The starting design is a 64-residue helical minibinder, modelled against a STAS/SEC14 domain-containing protein from Acidobacteriota. It rests mainly on its second and third helices, which cover a largely hydrophobic patch on the target's helices. Every structure and effect described here is a prediction, and none comes from a binding measurement.

Target sequence: MNKDRPYIIKLENREKYLYALVSGKTLTSEIAKMYWDEIAEMCCTLKKSKIMIEKDFVKSVSPPEMLEMGVYLGKILSGKKIAFLDQYKNESINELGKVIARNKGVIMRIFKNTEDAEKWLIGG

Starting design: MSEELEATPEEERSPDFQEIVDAFVQYYRKHKDESAPRYLLRNGDPYERRMAAAALRRIAEEEQ

A model of the two together, with the target as the first chain:
């Protein structure tokens, strides 16, 4: 890896979507912005409009930080279709991010397993 | 001033608007934390501020 990151990101160019696994210890606004920027850049490079992301951080950001991230997703990924999974029980805070991102034009849903996420992401 | 923070009739019927308001209220119910709508009330555009105000009114009603 040529980049020095405070997180691990694994990107897979799948036939119908970009897959991302992001992991670390504690999520911060700065870390979240960094990995979303990487995902958006890769989507542009690979000409993907669909993303499956799995988050593997024990702790999420604060509610205001999550709202800011939702707004930010609208800036960089508006119109993209995102299937979102979290390895931990962060349902309520992730819901805040999702509803704001959706308000800003991101087509986003939260899933409990990758099989359902893929079905929705590919089929609609 | 309160008129600026009242949801329009279209917003009251909007599933998207209500989804956001519901998310704020549900977060409060679980965590007793209203920092998200308070943040939007301070920093949001007029639409976001109306969402925040709607959520805070529902939260206040639950404390009665």
């Amino acid at each position: 890896m040529n980049k020095d990151r405070p997180y691990i990101i694994k990107l897979e160019n799948r036939e119908k979507y970009l897959y991302a696994l992001v992991s670390g210890k504690t999520l911060t606004s700065e870390i979240a912005k960094m990995y979303w920027d990487e995902i958006a850049e890769m989507c542009c490079t690979l000409k993907k409009s669909k993303i499956m992301i799995e988050k593997d951080f024990v702790k999420s950001v604060s509610p205001p930080e999550m709202l800011e991230m939702g707004v930010y997703l609208g800036k960089i990924l508006s119109g993209k279709k995102i299937a979102f999974l979290d390895q931990y029980k962060n349902e309520s805070i992730n819901e805040l991010g999702k509803v704001i991102a959706r308000n800003k034009g991101v087509i986003m849903r939260i899933f409990k397993n990758t099989e359902d996420a893929e079905k929705w992401l590919i089929g609609g | 001033m309160s008129e600026e923070l009242e949801a329009t009739p279209e917003e009251e019927r909007s599933p998207d608007f209500q989804e956001i308001v519901d998310a704020f209220v549900q977060y409060y119910r679980k965590h007793k934390d209203e920092s998200a709508p308070r943040y939007l009330l301070r920093n949001g555009d007029p639409y976001e501020r109306r969402m925040a105000a709607a959520a805070l009114r529902r939260i206040a009603e639950e404390e009665q």

From binder helix 2, E19, I20 and A23 gather around the target's V99, while F24 and Y27 cover its L96. From helix 3, A36 and L40 meet the target's L67, and S35 and Y39 lie against its P64. Polar contacts border this patch, including salt bridges from binder E19 and E48 to basic target residues. The starting design serves as the current lead until a variant outperforms it.

Round 1 tests Y27F/E63R. Binder Y27 lies against the target's P63, S92, I93 and L96, while binder E63, in helix 4, has no lasting contact. The pair is predicted to impair binding sharply. The binder shifts, F27 finds no stable partner, and F24 leaves the target's L67. The missing hydroxyl may have helped seat the ring beside the polar target residue S92, although the distant charge reversal could also contribute.

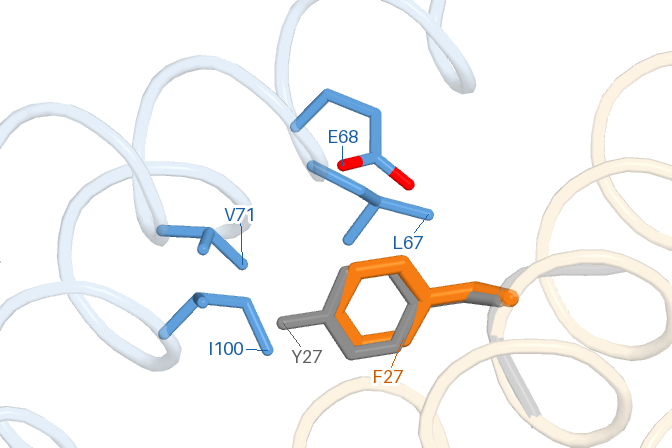
Y27F with the old binder laid onto the new pose, showing the old side chain in gray, the new one in orange and target residues L67, E68, V71 and I100 in blue. Only one of the repeated predictions is pictured each time, with dashes for its possible hydrogen bonds; the text follows the consensus of the predictions, so the two can differ.

Round 2 combines F24I/Y27S/M51Q. F24 covers the target's L67 and L96 next to Y27, and M51, in helix 4, only grazes the target's N103. A large loss of binding is predicted, and no reliable pose emerges. Replacing two aromatic rings with smaller side chains probably strips away much of the hydrophobic contact.

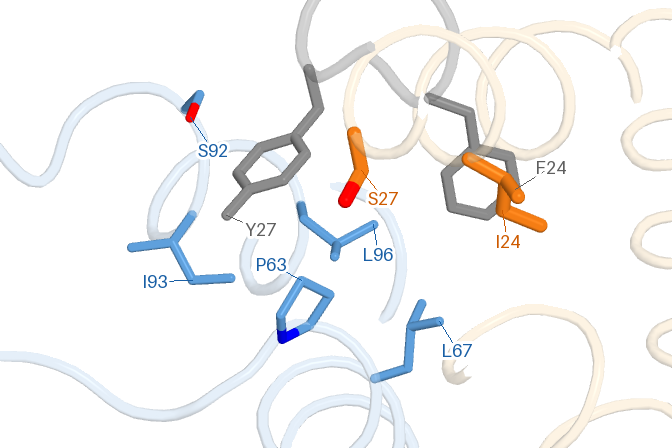
Y27S and F24I, with target residues P63, L67, S92, I93 and L96.

In round 3 the substitutions are E19F/I20L/A36L. E19 forms salt bridges with the target's K98 and R102, close to its like-charged E95. I20 touches the target's V99 and N103, and A36 its L67. Together they are predicted to impair binding severely, leaving the binder's placement uncertain. Phenylalanine cannot form the salt bridges, and leucine may crowd the space that alanine occupied.

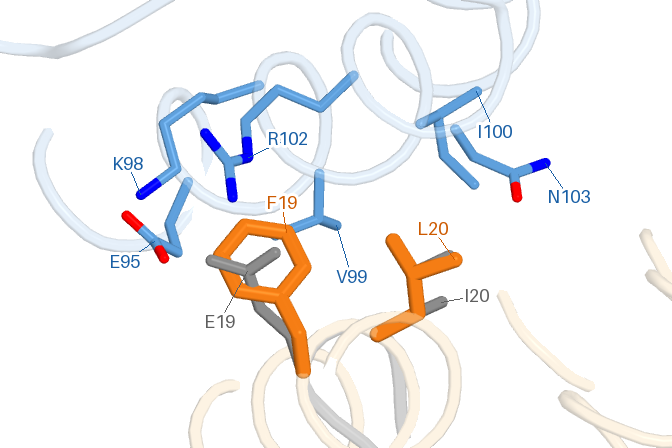
E19F and I20L laid onto the earlier pose, with target residues E95, K98, V99, I100, R102 and N103.

Round 4 turns to helix 3 with Y39D/L40S. Y39 rests on the target's P64 and E68 and hydrogen-bonds to the latter, while L40 contacts the target's L67. Predicted binding falls steeply, with no dependable pose. Both substitutions remove nonpolar surface, and aspartate would bring a negative charge near the target's E68, where repulsion is plausible.

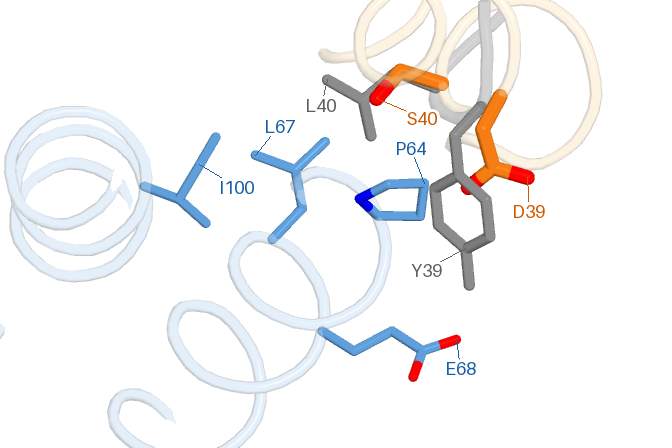
Y39D and L40S laid onto the earlier pose, with target residues P64, L67, E68 and I100.

F24L/A36P/L40V, in round 5, changes the binder residues that surround the target's L67. This is predicted to impair binding greatly, and the complex has no well-defined arrangement. Smaller side chains at 24 and 40 would loosen the packing, and proline, which lacks a backbone amide hydrogen, may disturb helix 3.

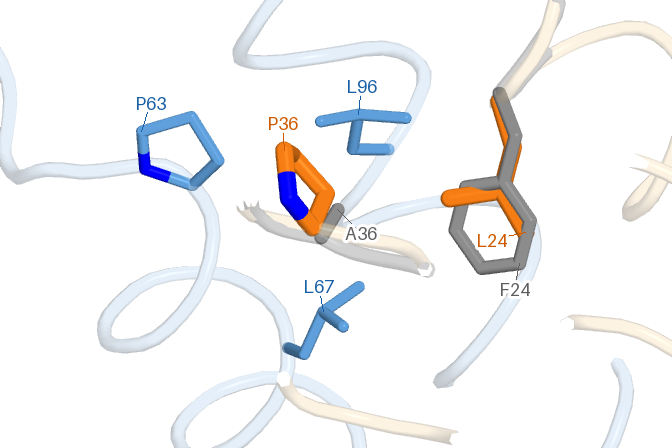
A36P and F24L laid onto the earlier pose, with target residues P63, L67 and L96.

Round 6 introduces F24R/D45N/E48R. F24 belongs to the hydrophobic center, the loop residue D45 brushes the target's K104, and E48 forms a salt bridge with that lysine. The variant is predicted to bind far more weakly and cannot be placed with confidence. Arginine at 24 would bury a charge among target leucines, while arginine at 48 would turn an attraction into a repulsion.

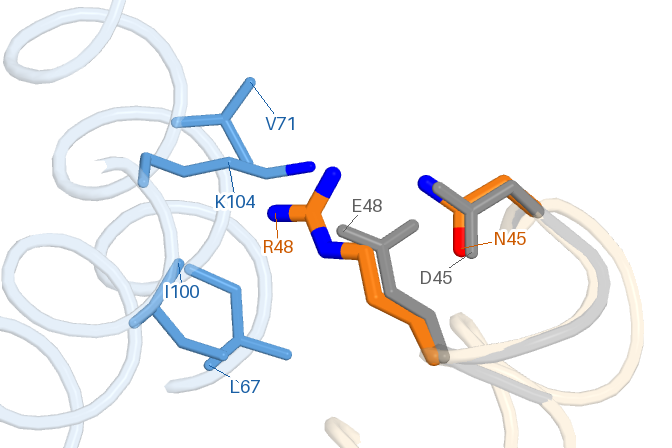
E48R and D45N laid onto the earlier pose, with target residues L67, V71, I100 and K104.

Round 7 alters the rim with D16E/K30E/D45M. All three make only glancing contact: D16 with the target's R102, K30 with its E91 and S92, and D45 with its K104. The combination is predicted to impair binding heavily, and no trustworthy pose remains. Such light contacts hardly explain the result, though E30 could be repelled by the target's E91.

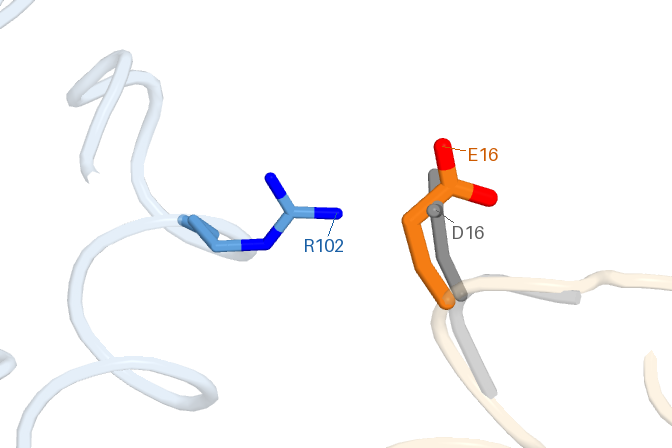
D16E laid onto the earlier pose, with target residue R102.

Round 8 tries S2P/D45T/M51Q. S2, near the binder's N-terminus, has no regular contact, while D45 and M51 skim the target's K104 and N103, respectively. The set is predicted to improve binding and becomes the current lead. None of the new residues touches the target consistently, but their neighbors adjust. Binder I20 gains the target's I100, H31 packs against its S92, and A36 moves from its L67 to its P63. Binder E19 loses both the salt bridge to target K98 and the unfavorable proximity to target E95. The benefit seems indirect, perhaps a subtle reseating, and cannot be assigned to one substitution.

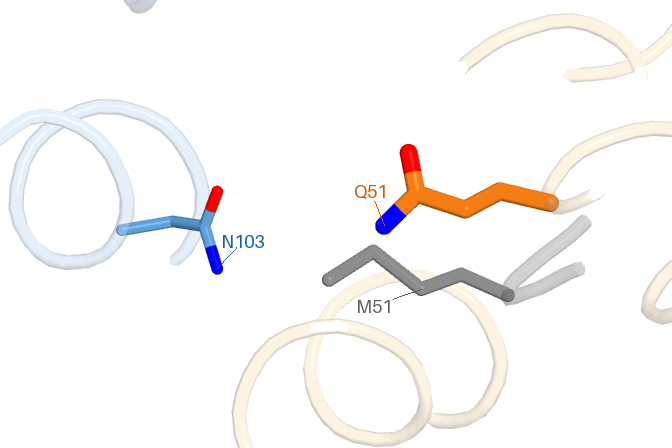
M51Q, with target residue N103.

Round 9 applies F24L/Y27F/D33E to this new lead. F24 covers the target's L67 and L96, Y27 contacts its P63, S92 and I93, and the loop residue D33 just reaches its P63. The changes are predicted to impair binding substantially. The binder adopts a different pose, with L24 scarcely meeting the two leucines. F27 now lies on the target's L67, E68, V71 and I100, and E33 bonds to its N103 and K104. Both variants carrying Y27F have moved, which suggests that tyrosine helps fix the orientation, although neither tests it alone.

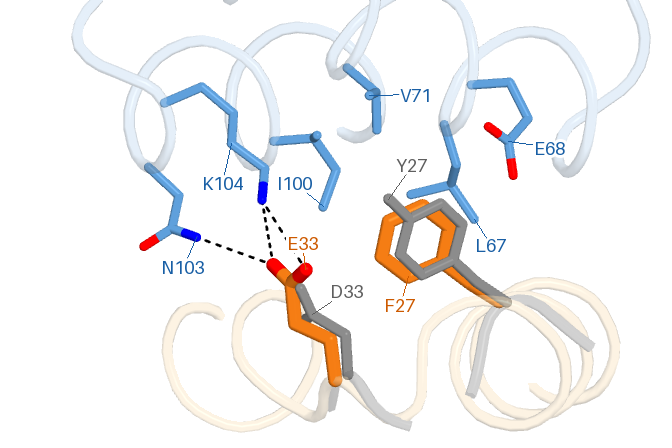
Y27F and D33E with the old binder laid onto the new pose, beside target residues L67, E68, V71, I100, N103 and K104.

Round 10 brings in D16F/S35L/E48Y. In the current lead, D16 has a hydrogen bond involving backbone with the target's N103, S35 sits against its P64, and E48 pairs with its K104. The prediction is a major loss of binding, without a credible pose. Tyrosine cannot replace the salt bridge, and bulky, less polar groups may fit poorly at these edges.

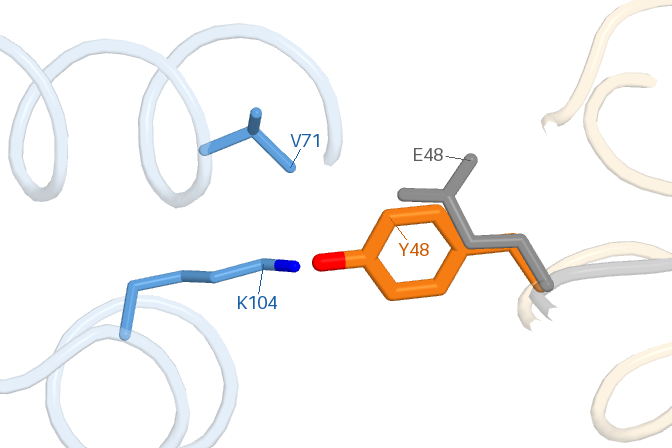
E48Y laid onto the earlier pose, with target residues V71 and K104.

For round 11 the pair is I20Q/K30R. I20 nestles against the target's V99, I100 and N103, whereas K30 lightly touches its S92. These substitutions are predicted to impair binding considerably. Q20 keeps the target's V99 and I100 and hydrogen-bonds to the I100 backbone, but loses its N103. R30 remains as marginal as the lysine was. A likely reading is that the new hydrogen bond does not repay the cost of putting a polar amide in a hydrophobic site.

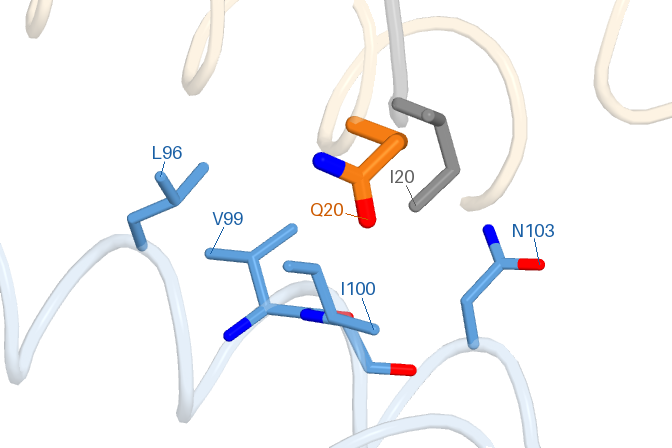
I20Q, with target residues L96, V99, I100 and N103.

Round 12 examines E19D/Y27H/Y39N. E19 touches the target's V99, pairs with its R102 and hydrogen-bonds to its N103. Y27 and Y39 lie against the target's P63 and P64, respectively. Binding is predicted to suffer greatly, and the pose becomes indeterminate. Each replacement is polar but shorter, so it may neither reach the original partners nor cover as much surface.

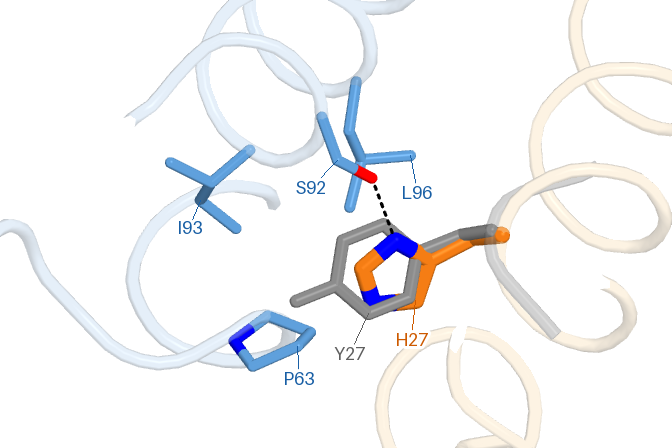
Y27H, with target residues P63, S92, I93 and L96.

Round 13 makes P37A/L40F/R42K, all in helix 3. Of the original residues, only L40 has a steady contact, with the target's L67. The trio is predicted to impair binding by a wide margin. Yet F40 keeps the target's L67 and adds its V71 and I100, while A37 and K42 stay off the interface. The contacts do not account for the loss, which could arise from the ring's fit or from changes within the helix.

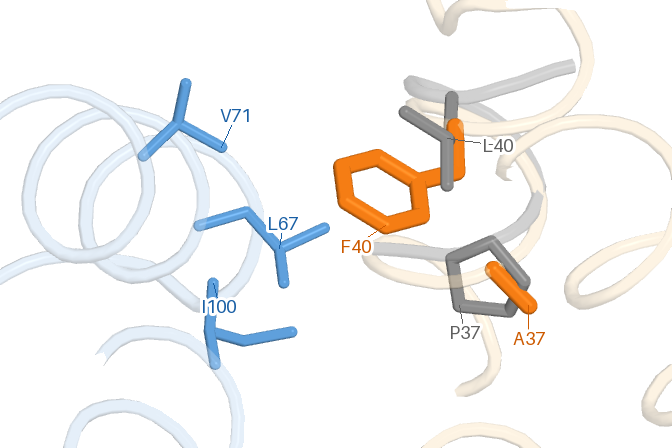
L40F and P37A, with target residues L67, V71 and I100.

In round 14, H31Y/T45S changes a histidine that both packs against and hydrogen-bonds to the target's S92, along with a loop threonine that has no stable contact. A steep drop in binding is predicted. Y31 still touches the target's S92 but loses the hydrogen bond, and S45 remains unengaged. The histidine's ring nitrogen may be better placed for this bond than the more distant tyrosine hydroxyl, though a loop effect cannot be excluded.

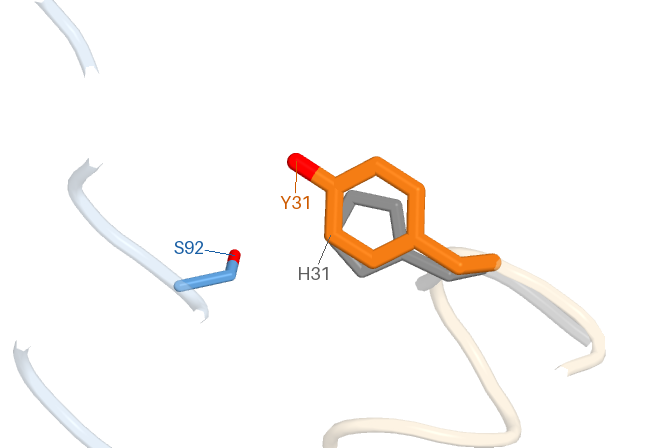
H31Y, with target residue S92.

Round 15 pairs I20V/L40W. I20 contacts the target's V99, I100 and N103, and L40 only its L67. This variant is predicted to improve binding and takes over as the current lead. V20 retains all of isoleucine's partners, W40 spans the target's L67 and I100, and binder A36 regains its contact with L67. Trimming one side chain may make room for the other as both approach the target's I100. Size at 40 is not a sufficient explanation, since the phenylalanine variant also reached I100 and fared badly.

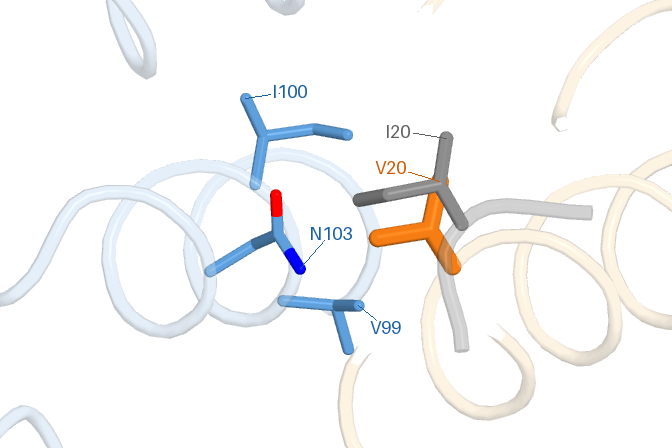
I20V, with target residues V99, I100 and N103.

Round 16 revisits these positions with V20L/W40V, replacing the valine on the target's V99, I100 and N103 and the tryptophan on its L67 and I100. The exchange is predicted to impair binding strongly. L20 loses the target's N103, and V40 hardly reaches its L67. Binder D16 gives up its hydrogen bond, A23 and H31 lose packing, and E19 again nears the target's E95. Added contacts from binder Y27 and Y39 do not compensate. Removing the large ring while changing the branching at 20 probably unsettles the wider interface.

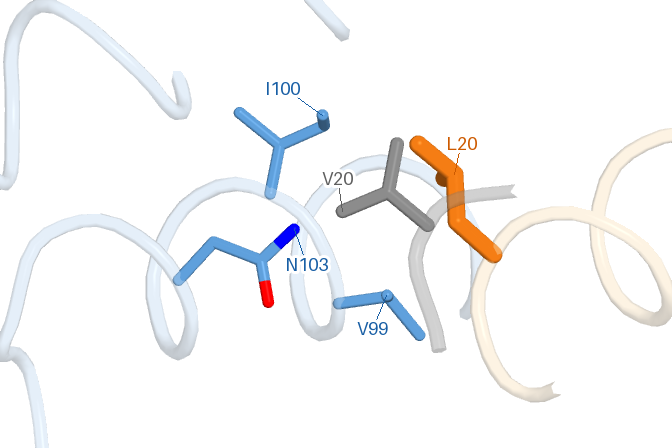
V20L, with target residues V99, I100 and N103.

The best design overall is the round 15 lead, carrying S2P/I20V/L40W/D45T/M51Q. It has a confidently modelled interface and is predicted to bind far better than the starting design.

Final design: MPEELEATPEEERSPDFQEVVDAFVQYYRKHKDESAPRYWLRNGTPYERRQAAAALRRIAEEEQ

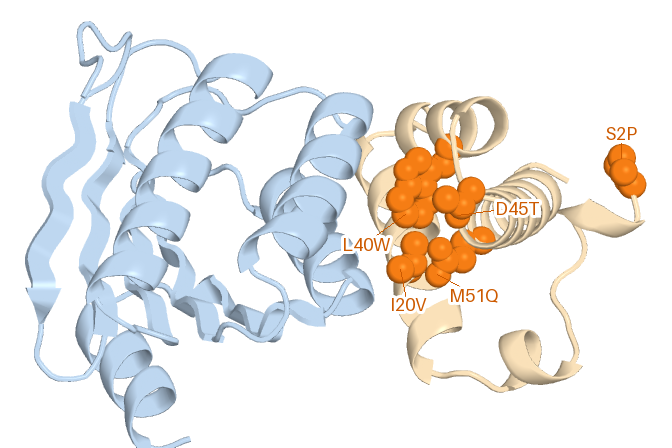
The whole final complex, with the target in pale blue, the binder in pale orange and the side chains that differ from the start as orange spheres.

For this target, the predictions favor close hydrophobic coverage of its L67, L96, V99 and I100. The binder supplies this with phenylalanine at 24, small alanines at 23 and 36, and a compact, beta-branched valine at 20 paired with tryptophan at 40. Tyrosines at 27 and 39 cover the target's P63 and P64, with a small serine at 35 alongside. Around them, the favored polar partners are binder D16 for target N103, E19 for R102, H31 for S92, Y39 for E68 and E48 for K104.

The predictions argue against polar or charged groups in the hydrophobic center, smaller residues in place of the aromatics, and like charges facing the target's E68 or K104. Because the substitutions were always tested in groups, these preferences for individual positions remain inferences. Extra contacts alone are a poor guide, and the favored designs are those that preserve both the original seating and its surrounding polar bonds.